Biochemist: The target is archaeal small ribosomal subunit protein eS24: MEIEVVSERNNPLLRRVELRIRVEHKGKKTPTRDEVREAIAKIKKVQKDRVIVDYLHSEFGWGVSRGYVKIYDTKKDALEIEEEHILIRNGLIEKKEG

The starting antibody Fv, numbered sequentially along each chain, is: VH: QVQLVQSGAEVKKPGSSVKVSCKASGGSINRSLLSWVRQAPGQGLEWMGWIIPKRGKPNYAQKFQGRVIITADESSNTAYMELNSLKSEDTAVYYCAKAPDYDPKDRYDDGYLYLEIWGQGTMVTVSS VL: DIVLTQTPLSLPVSLGDQASISCRSSQSLDEYDEDELLHWYLQKPGQSPKLLIYKVSNRASGVPDRFSGSGSGTDFTLKISRVEAEDLGVYFCSQEDNNPRLTFGAGTKLELK

Computed backbone of the complex, before any changes:
Amino acid sequence: MEIEVVSERNNPLLRRVELRIRVEHKGKKTPTRDEVREAIAKIKKVQKDRVIVDYLHSEFGWGVSRGYVKIYDTKKDALEIEEEHILIRNGLIEKKEG
Amino acid sequence: QVQLVQSGAEVKKPGSSVKVSCKASGGSINRSLLSWVRQAPGQGLEWMGWIIPKRGKPNYAQKFQGRVIITADESSNTAYMELNSLKSEDTAVYYCAKAPDYDPKDRYDDGYLYLEIWGQGTMVTVSS
Amino acid sequence: DIVLTQTPLSLPVSLGDQASISCRSSQSLDEYDEDELLHWYLQKPGQSPKLLIYKVSNRASGVPDRFSGSGSGTDFTLKISRVEAEDLGVYFCSQEDNNPRLTFGAGTKLELK
Repeated sequence: MEIEVVSERNNPLLRRVELRIRVEHKGKKTPTRDEVREAIAKIKKVQKDRVIVDYLHSEFGWGVSRGYVKIYDTKKDALEIEEEHILIRNGLIEKKEG
Repeated sequence: QVQLVQSGAEVKKPGSSVKVSCKASGGSINRSLLSWVRQAPGQGLEWMGWIIPKRGKPNYAQKFQGRVIITADESSNTAYMELNSLKSEDTAVYYCAKAPDYDPKDRYDDGYLYLEIWGQGTMVTVSS
Repeated sequence: DIVLTQTPLSLPVSLGDQASISCRSSQSLDEYDEDELLHWYLQKPGQSPKLLIYKVSNRASGVPDRFSGSGSGTDFTLKISRVEAEDLGVYFCSQEDNNPRLTFGAGTKLELK
């Protein structure tokens, strides 16, 4: 799996950096959100719990995916700002019946 | 409705400093970004910098780095722009302007910086 | 740095004319599913600038239907379907970069013939 950061935007009002990424995984299955989070955390030298994958979309079966990734200033910021269903999909919180 | 009211016109000598105030009413400055934009006579608009008052950390245009200080006082709901080492080329109208308040619960409100509300402007004249 | 080039710099019109103002960006603004952060302001004589259009095509509150924005990539247009006397002034395009920082075009003066 190889990741290219194709754009990077600072969003100071939402306390995050917003990445558009391209993921090459030719000959392999589409990577999970968790695999992408770990790879981005390594590339950006940040803790994994600051990294949220909003979406990953596969393209045409060429072993390429496009992604939108948010890196919050802190885990607390992610928990405060990000939508609950996005947090659940990224494993930062568990789904609970209230 | 938020309104921005700026301090009055100033006449300054070269080498001095000016501090322009921008007071908000009808809403808090803490939920958005404020920018300072200047306009020399007969010229276009030039962005100087912004501040997020709640965070207190400004971002300056490279041209003004080292000469401009942008601050905010939450208790008085007022932002300030100080420009040091004034030159005749700094003669301009100085505007404060406010981006929309952000709402993290709105899926489509991604914290953009377009300037929705503008102050009346403050003329600063630098002459010997 | 992104440079915005407005054309024309001066646009003489008669009242009731359609007017069209161009803003060209030195770099494409429509990459990788990002919003295009191109905005338009009007400064009437003796007044502060006012927001007209944000994110290419969205009219700000209170802006009449005769104003419309369009475009993508590097080429953006502001149109006025029927110019009224209150529309005279200088129009600026603006963009947000990734830092973020703001930049403005040089302006287009809409004036009577």

Structural biologist: All structures and effects on binding here are a model's predictions, not measurements.

Biochemist: In the first trial, does light Glu34→Gly + Leu37→Arg tighten or loosen the complex?

Structural biologist: It tightens the modelled complex and becomes the parent. Light Glu34 gives up its hydrogen bond to target Ser7 and salt bridge to target Arg9, but light Glu31 takes over both. Light Arg37 lies against target Arg9 despite their like charges, where leucine only grazed it.

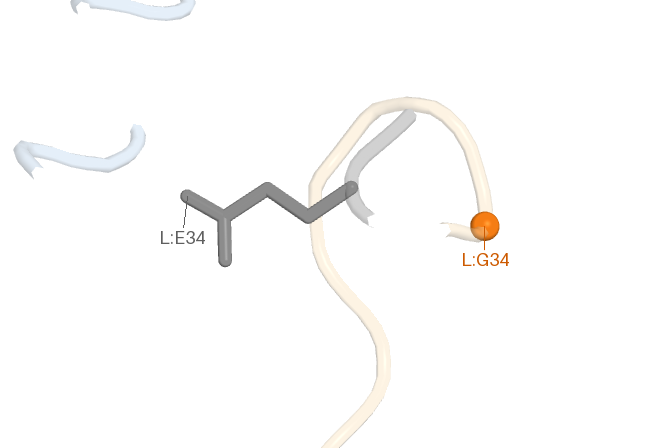
Light Glu34→Gly, old binder overlaid on the new pose, with the old side chain gray, the new orange, and no target residue (otherwise blue) near enough to draw. Only one of the repeated predictions is pictured each time, with dashes for its possible hydrogen bonds; the discussion ignores those that don't recur across predictions.

Biochemist: Does heavy Ile52→Leu improve complementarity?

Structural biologist: No, predicted binding is about the same. Isoleucine touches target Pro12 and Leu13, while leucine keeps only the latter, apparently at little cost.

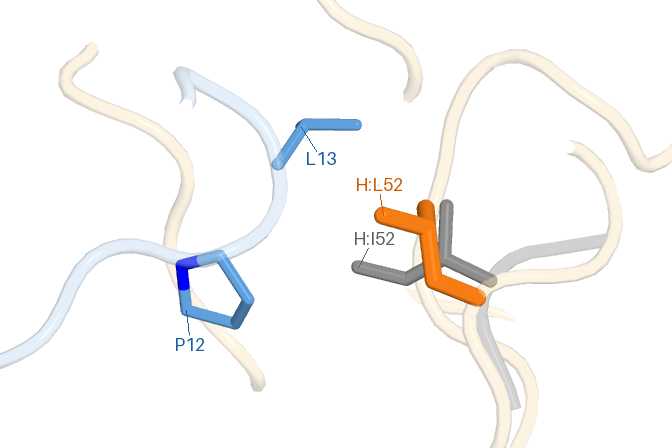
Heavy Ile52→Leu beside target Pro12 and Leu13.

Biochemist: Would heavy Arg55→Gln + Pro104→Val be worth keeping?

Structural biologist: Not especially; computed binding barely changes. Glutamine removes a positive charge near target Arg15 and hydrogen-bonds to the target's Pro12 backbone. However, heavy position 104 loses target Ile81, and heavy Tyr102 loses target Leu14, so gains and losses may cancel.

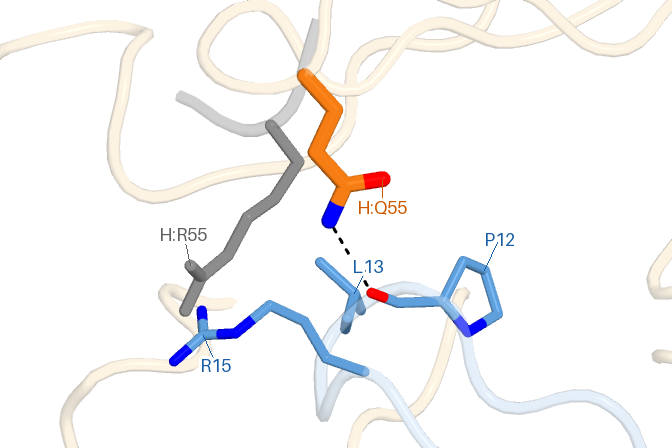
Heavy Arg55→Gln with target Pro12, Leu13 and Arg15.

Biochemist: Would light Tyr32→Glu compromise the hold?

Structural biologist: Unlikely; the predicted hold stays about the same. Tyrosine rests against target Val6, Arg20 and Arg66 and hydrogen-bonds to target Glu59 and Arg66, whereas glutamate makes only glancing contacts. The contacts don't explain why that loss is tolerated.

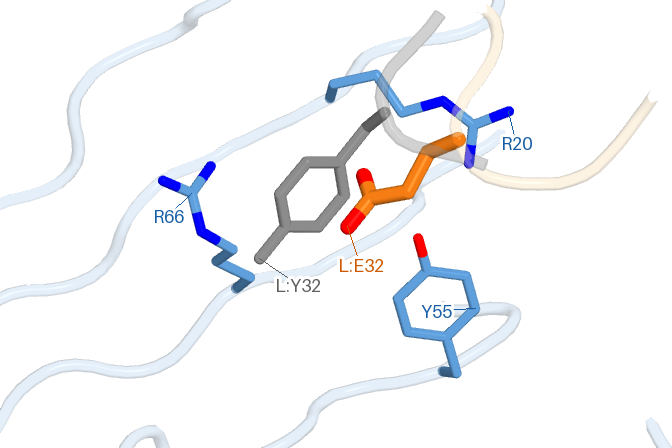
Light Tyr32→Glu, old binder overlaid on the new pose, with target Arg20, Tyr55 and Arg66.

Biochemist: Does heavy Leu33→Gln + Tyr102→Asp tighten or loosen the complex?

Structural biologist: It loosens it greatly in the model, which can no longer place the antibody reliably. Both original residues cover target Leu13, and the tyrosine also meets target Leu14. Polar replacements probably suit this greasy loop poorly, though neither can be blamed alone.

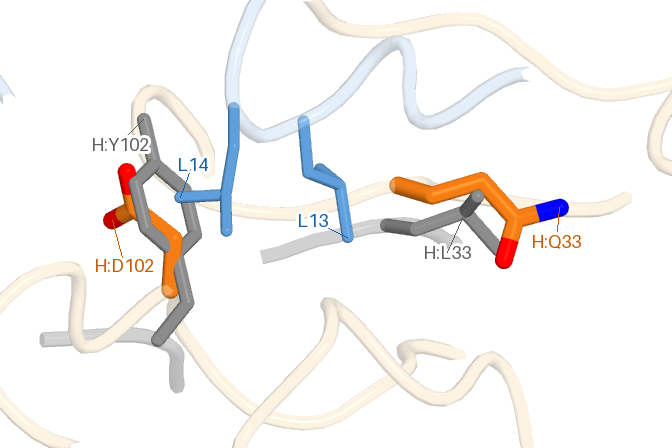
Heavy Leu33→Gln + Tyr102→Asp with target Leu13 and Leu14.

Biochemist: Does heavy Asp109→Ser + light Arg37→Asn improve the fit?

Structural biologist: No, predicted binding worsens. Heavy position 109 loses only a faint touch on target Leu14. Light Asn37 hardly reaches target Arg9, which also loses its hydrogen bond from light Asn98.

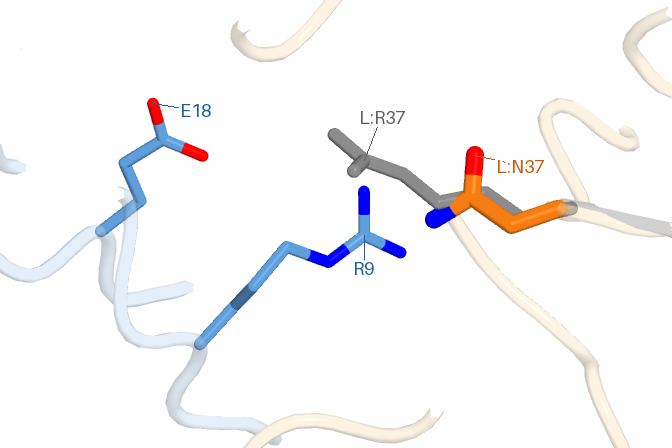
Light Arg37→Asn with target Arg9 and Glu18.

Biochemist: Would heavy Arg107→Lys + Gly111→Pro be worth adopting?

Structural biologist: No, expected binding declines. Lysine forms a salt bridge with target Asp54, and proline settles against target Asn11 and Leu13. But heavy Asp110 loses its backbone hydrogen bond to target Asn11 and nears the like-charged target Glu18, while light Glu31 releases target Ser7 and Arg9. Proline may distort the heavy loop.

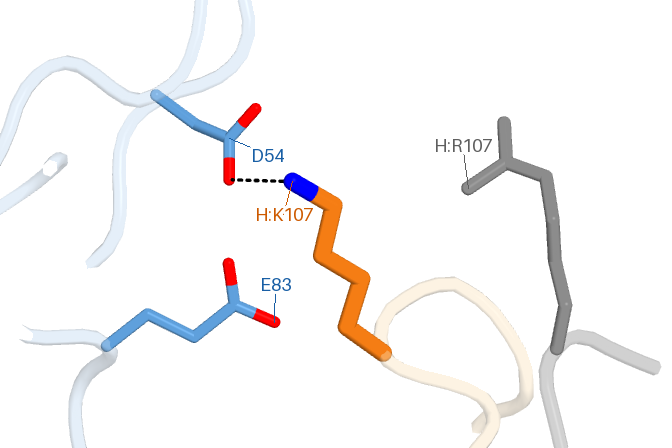
Heavy Arg107→Lys, old binder overlaid on the new pose, with target Asp54 and Glu83.

Biochemist: Would light Asp33→Glu + Asn99→Ala compromise the hold?

Structural biologist: Yes, severely in the prediction, with no dependable binding arrangement left. In the parent, light Asp33 pairs with target Arg20 and hydrogen-bonds to target Tyr55, while light Asn99 makes a backbone hydrogen bond to target Asn10. The longer acid may fit badly, or alanine may reshape its loop.

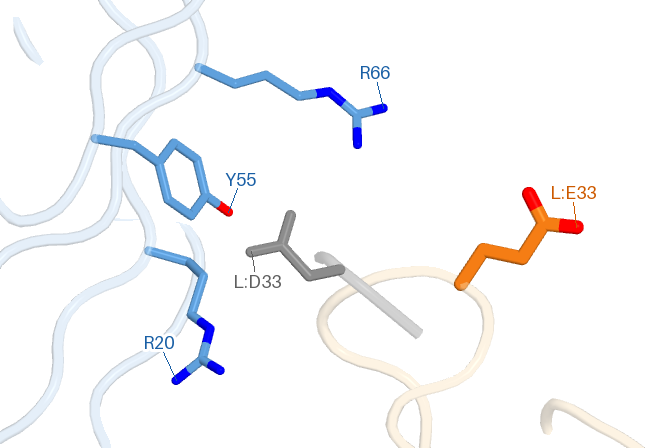
Light Asp33→Glu, variant overlaid on the parent's pose, with target Arg20, Tyr55 and Arg66.

Biochemist: Does heavy Ile52→Met tighten or loosen the complex?

Structural biologist: Neither; the modelled complex is about as tight. Methionine preserves the contacts with target Pro12 and Leu13, suggesting that several hydrophobic shapes serve here.

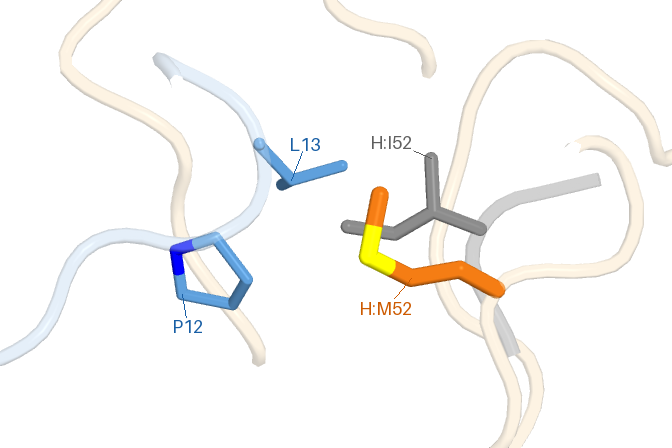
Heavy Ile52→Met beside target Pro12 and Leu13.

Biochemist: Does light Arg37→Asn alone improve complementarity?

Structural biologist: No, computed binding worsens. The shorter side chain only brushes target Arg9, which loses its bonds to light Glu31 and Asn98. Arginine's reach probably organizes this cluster, outweighing the charge repulsion. This substitution could also account for the earlier decline alongside heavy Asp109→Ser.

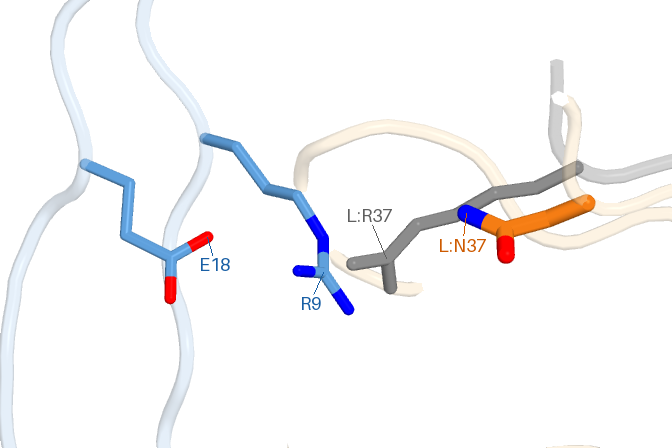
Light Arg37→Asn near target Arg9 and Glu18.

Biochemist: Would heavy Ser32→Phe be worth keeping?

Structural biologist: Not especially; predicted binding hardly moves. Serine skims target Leu13, and phenylalanine finds no lasting contact. Target Arg9 again loses its bonds to light Glu31 and Asn98, so those losses alone may not explain the previous trial.

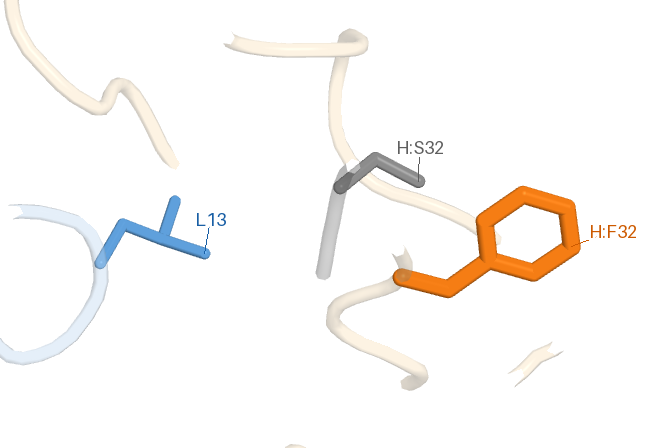
Heavy Ser32→Phe with target Leu13.

Biochemist: Would heavy Leu113→Pro compromise the hold?

Structural biologist: Yes, the modelled hold weakens. Only a marginal contact with target Leu13 disappears, which explains little. Proline may instead constrain the backbone of heavy CDR3 unfavorably.

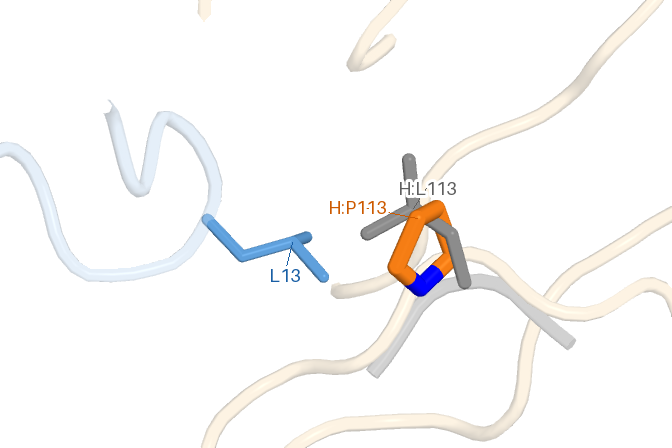
Heavy Leu113→Pro with target Leu13.

Biochemist: Does heavy Arg107→Ser + light Asn99→Asp tighten or loosen the complex?

Structural biologist: It loosens the predicted complex. Serine stays against target Glu83 and adds a hydrogen bond, and aspartate retains the backbone bond to target Asn10. The cost may be indirect: light Glu31 loses its salt bridge to target Arg9, and light Tyr32 leaves target Val6.

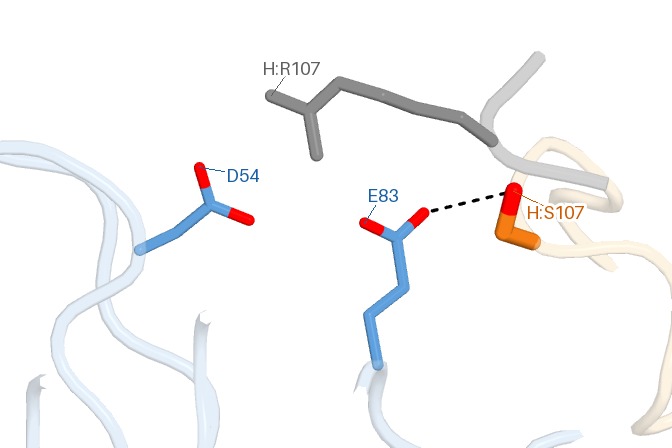
Heavy Arg107→Ser with target Asp54 and Glu83.

Biochemist: Does heavy Arg107→Asn + light Tyr32→Met improve the fit?

Structural biologist: No, expected binding is essentially unchanged. Asparagine still meets target Glu83. Methionine trades tyrosine's hydrogen bonds for added contact with target Ile21 and Arg22, and light Asp33 gains a salt bridge to target Arg66, perhaps an even exchange.

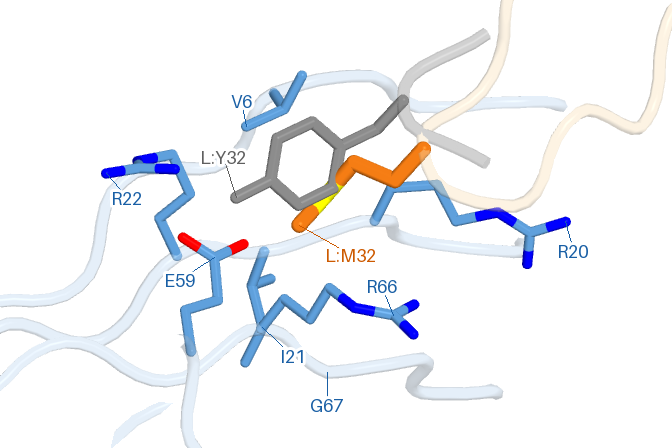
Light Tyr32→Met with target Val6, Arg20, Ile21, Arg22, Glu59 and Arg66.

Biochemist: Would heavy Leu33→Tyr + light Tyr32→Phe be worth adopting?

Structural biologist: Yes, predicted binding improves, making this the parent. Heavy Tyr33 keeps the contact with target Leu13, possibly covering it more fully. Light Phe32 lacks the hydroxyl and loses the bond to target Glu59, but lies against target Val6, Ser7 and Arg20, with a backbone hydrogen bond to target Arg66. Either substitution, or both, could supply the gain.

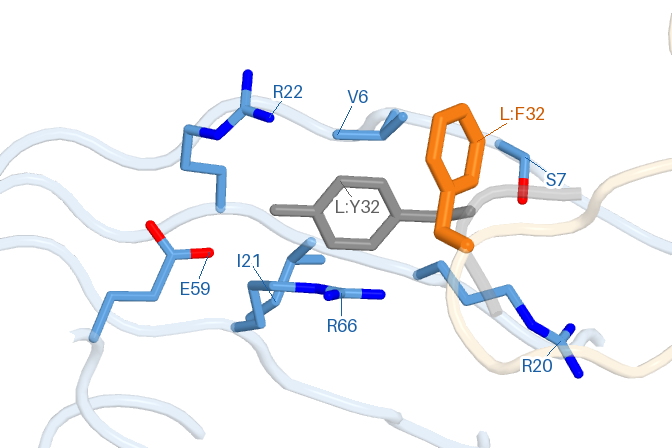
Light Tyr32→Phe with target Val6, Ser7, Arg20, Glu59 and Arg66.

Biochemist: Would heavy Tyr108→Lys compromise the hold?

Structural biologist: Unlikely; the computed hold tightens, and the substitution is kept. Tyrosine has no stable target partner, whereas lysine lies along target Asp54, Tyr55 and Tyr68 and makes backbone hydrogen bonds to target Arg16 and Tyr68. Heavy Arg107 also gains a backbone bond to target Arg16. A flexible, positive side chain plausibly suits this acidic and aromatic patch.

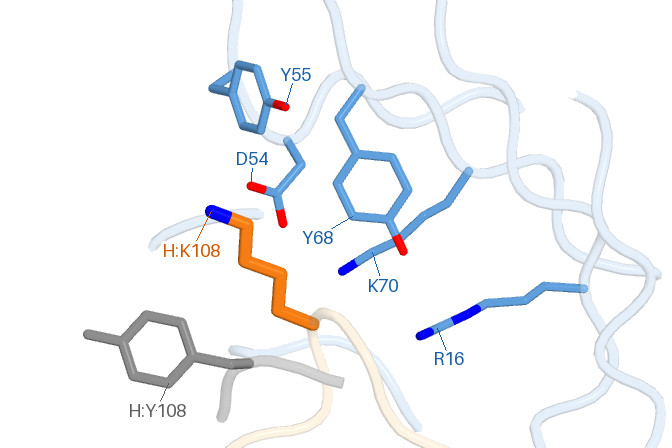
Heavy Tyr108→Lys with target Arg16, Asp54, Tyr55, Tyr68 and Lys70.

Biochemist: Which design is best overall?

Structural biologist: The one carrying heavy Leu33→Tyr + Tyr108→Lys and light Tyr32→Phe + Glu34→Gly + Leu37→Arg, predicted to bind far better than the start: VH: QVQLVQSGAEVKKPGSSVKVSCKASGGSINRSYLSWVRQAPGQGLEWMGWIIPKRGKPNYAQKFQGRVIITADESSNTAYMELNSLKSEDTAVYYCAKAPDYDPKDRKDDGYLYLEIWGQGTMVTVSS VL: DIVLTQTPLSLPVSLGDQASISCRSSQSLDEFDGDERLHWYLQKPGQSPKLLIYKVSNRASGVPDRFSGSGSGTDFTLKISRVEAEDLGVYFCSQEDNNPRLTFGAGTKLELK

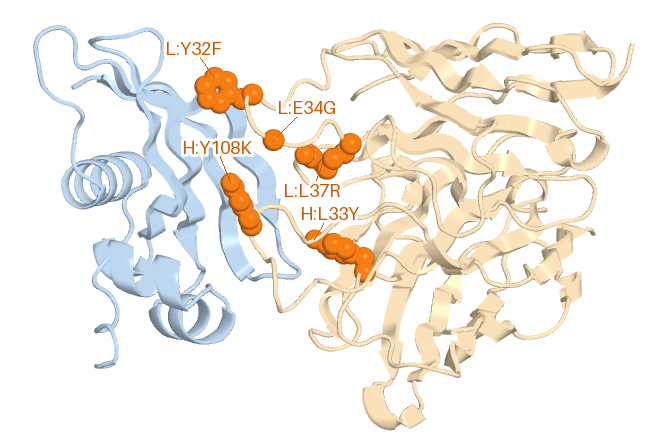
The whole final complex, target pale blue and binder pale orange, with side chains that differ from the start as orange spheres.

Biochemist: What does this target want from a binder?

Structural biologist: The predictions favor hydrophobic or aromatic cover for the target's Pro12, Leu13 and Leu14, supplied by heavy Tyr33, Trp50, Ile52 and Tyr102. They favor long, positive side chains at heavy 108, beside target Asp54, Tyr55 and Tyr68, and at light 37, against target Arg9. Along the target's strands, light Phe32 covers Val6 and Arg20, light Asp33 offers a short acid to Tyr55 and Arg66, and light Glu31, Asn98 and Asn99 hydrogen-bond to the stretch from Ser7 to Asn10.

Heavy 52 accepts leucine or methionine, and light 32 tolerates varied chemistry. The predictions disfavor shortening light Arg37 to asparagine and placing proline at heavy 113. From paired substitutions only, they also caution against proline at heavy 111, replacing heavy 33 and 102 with nonaromatic polar residues, lengthening light Asp33, and changing light Asn99.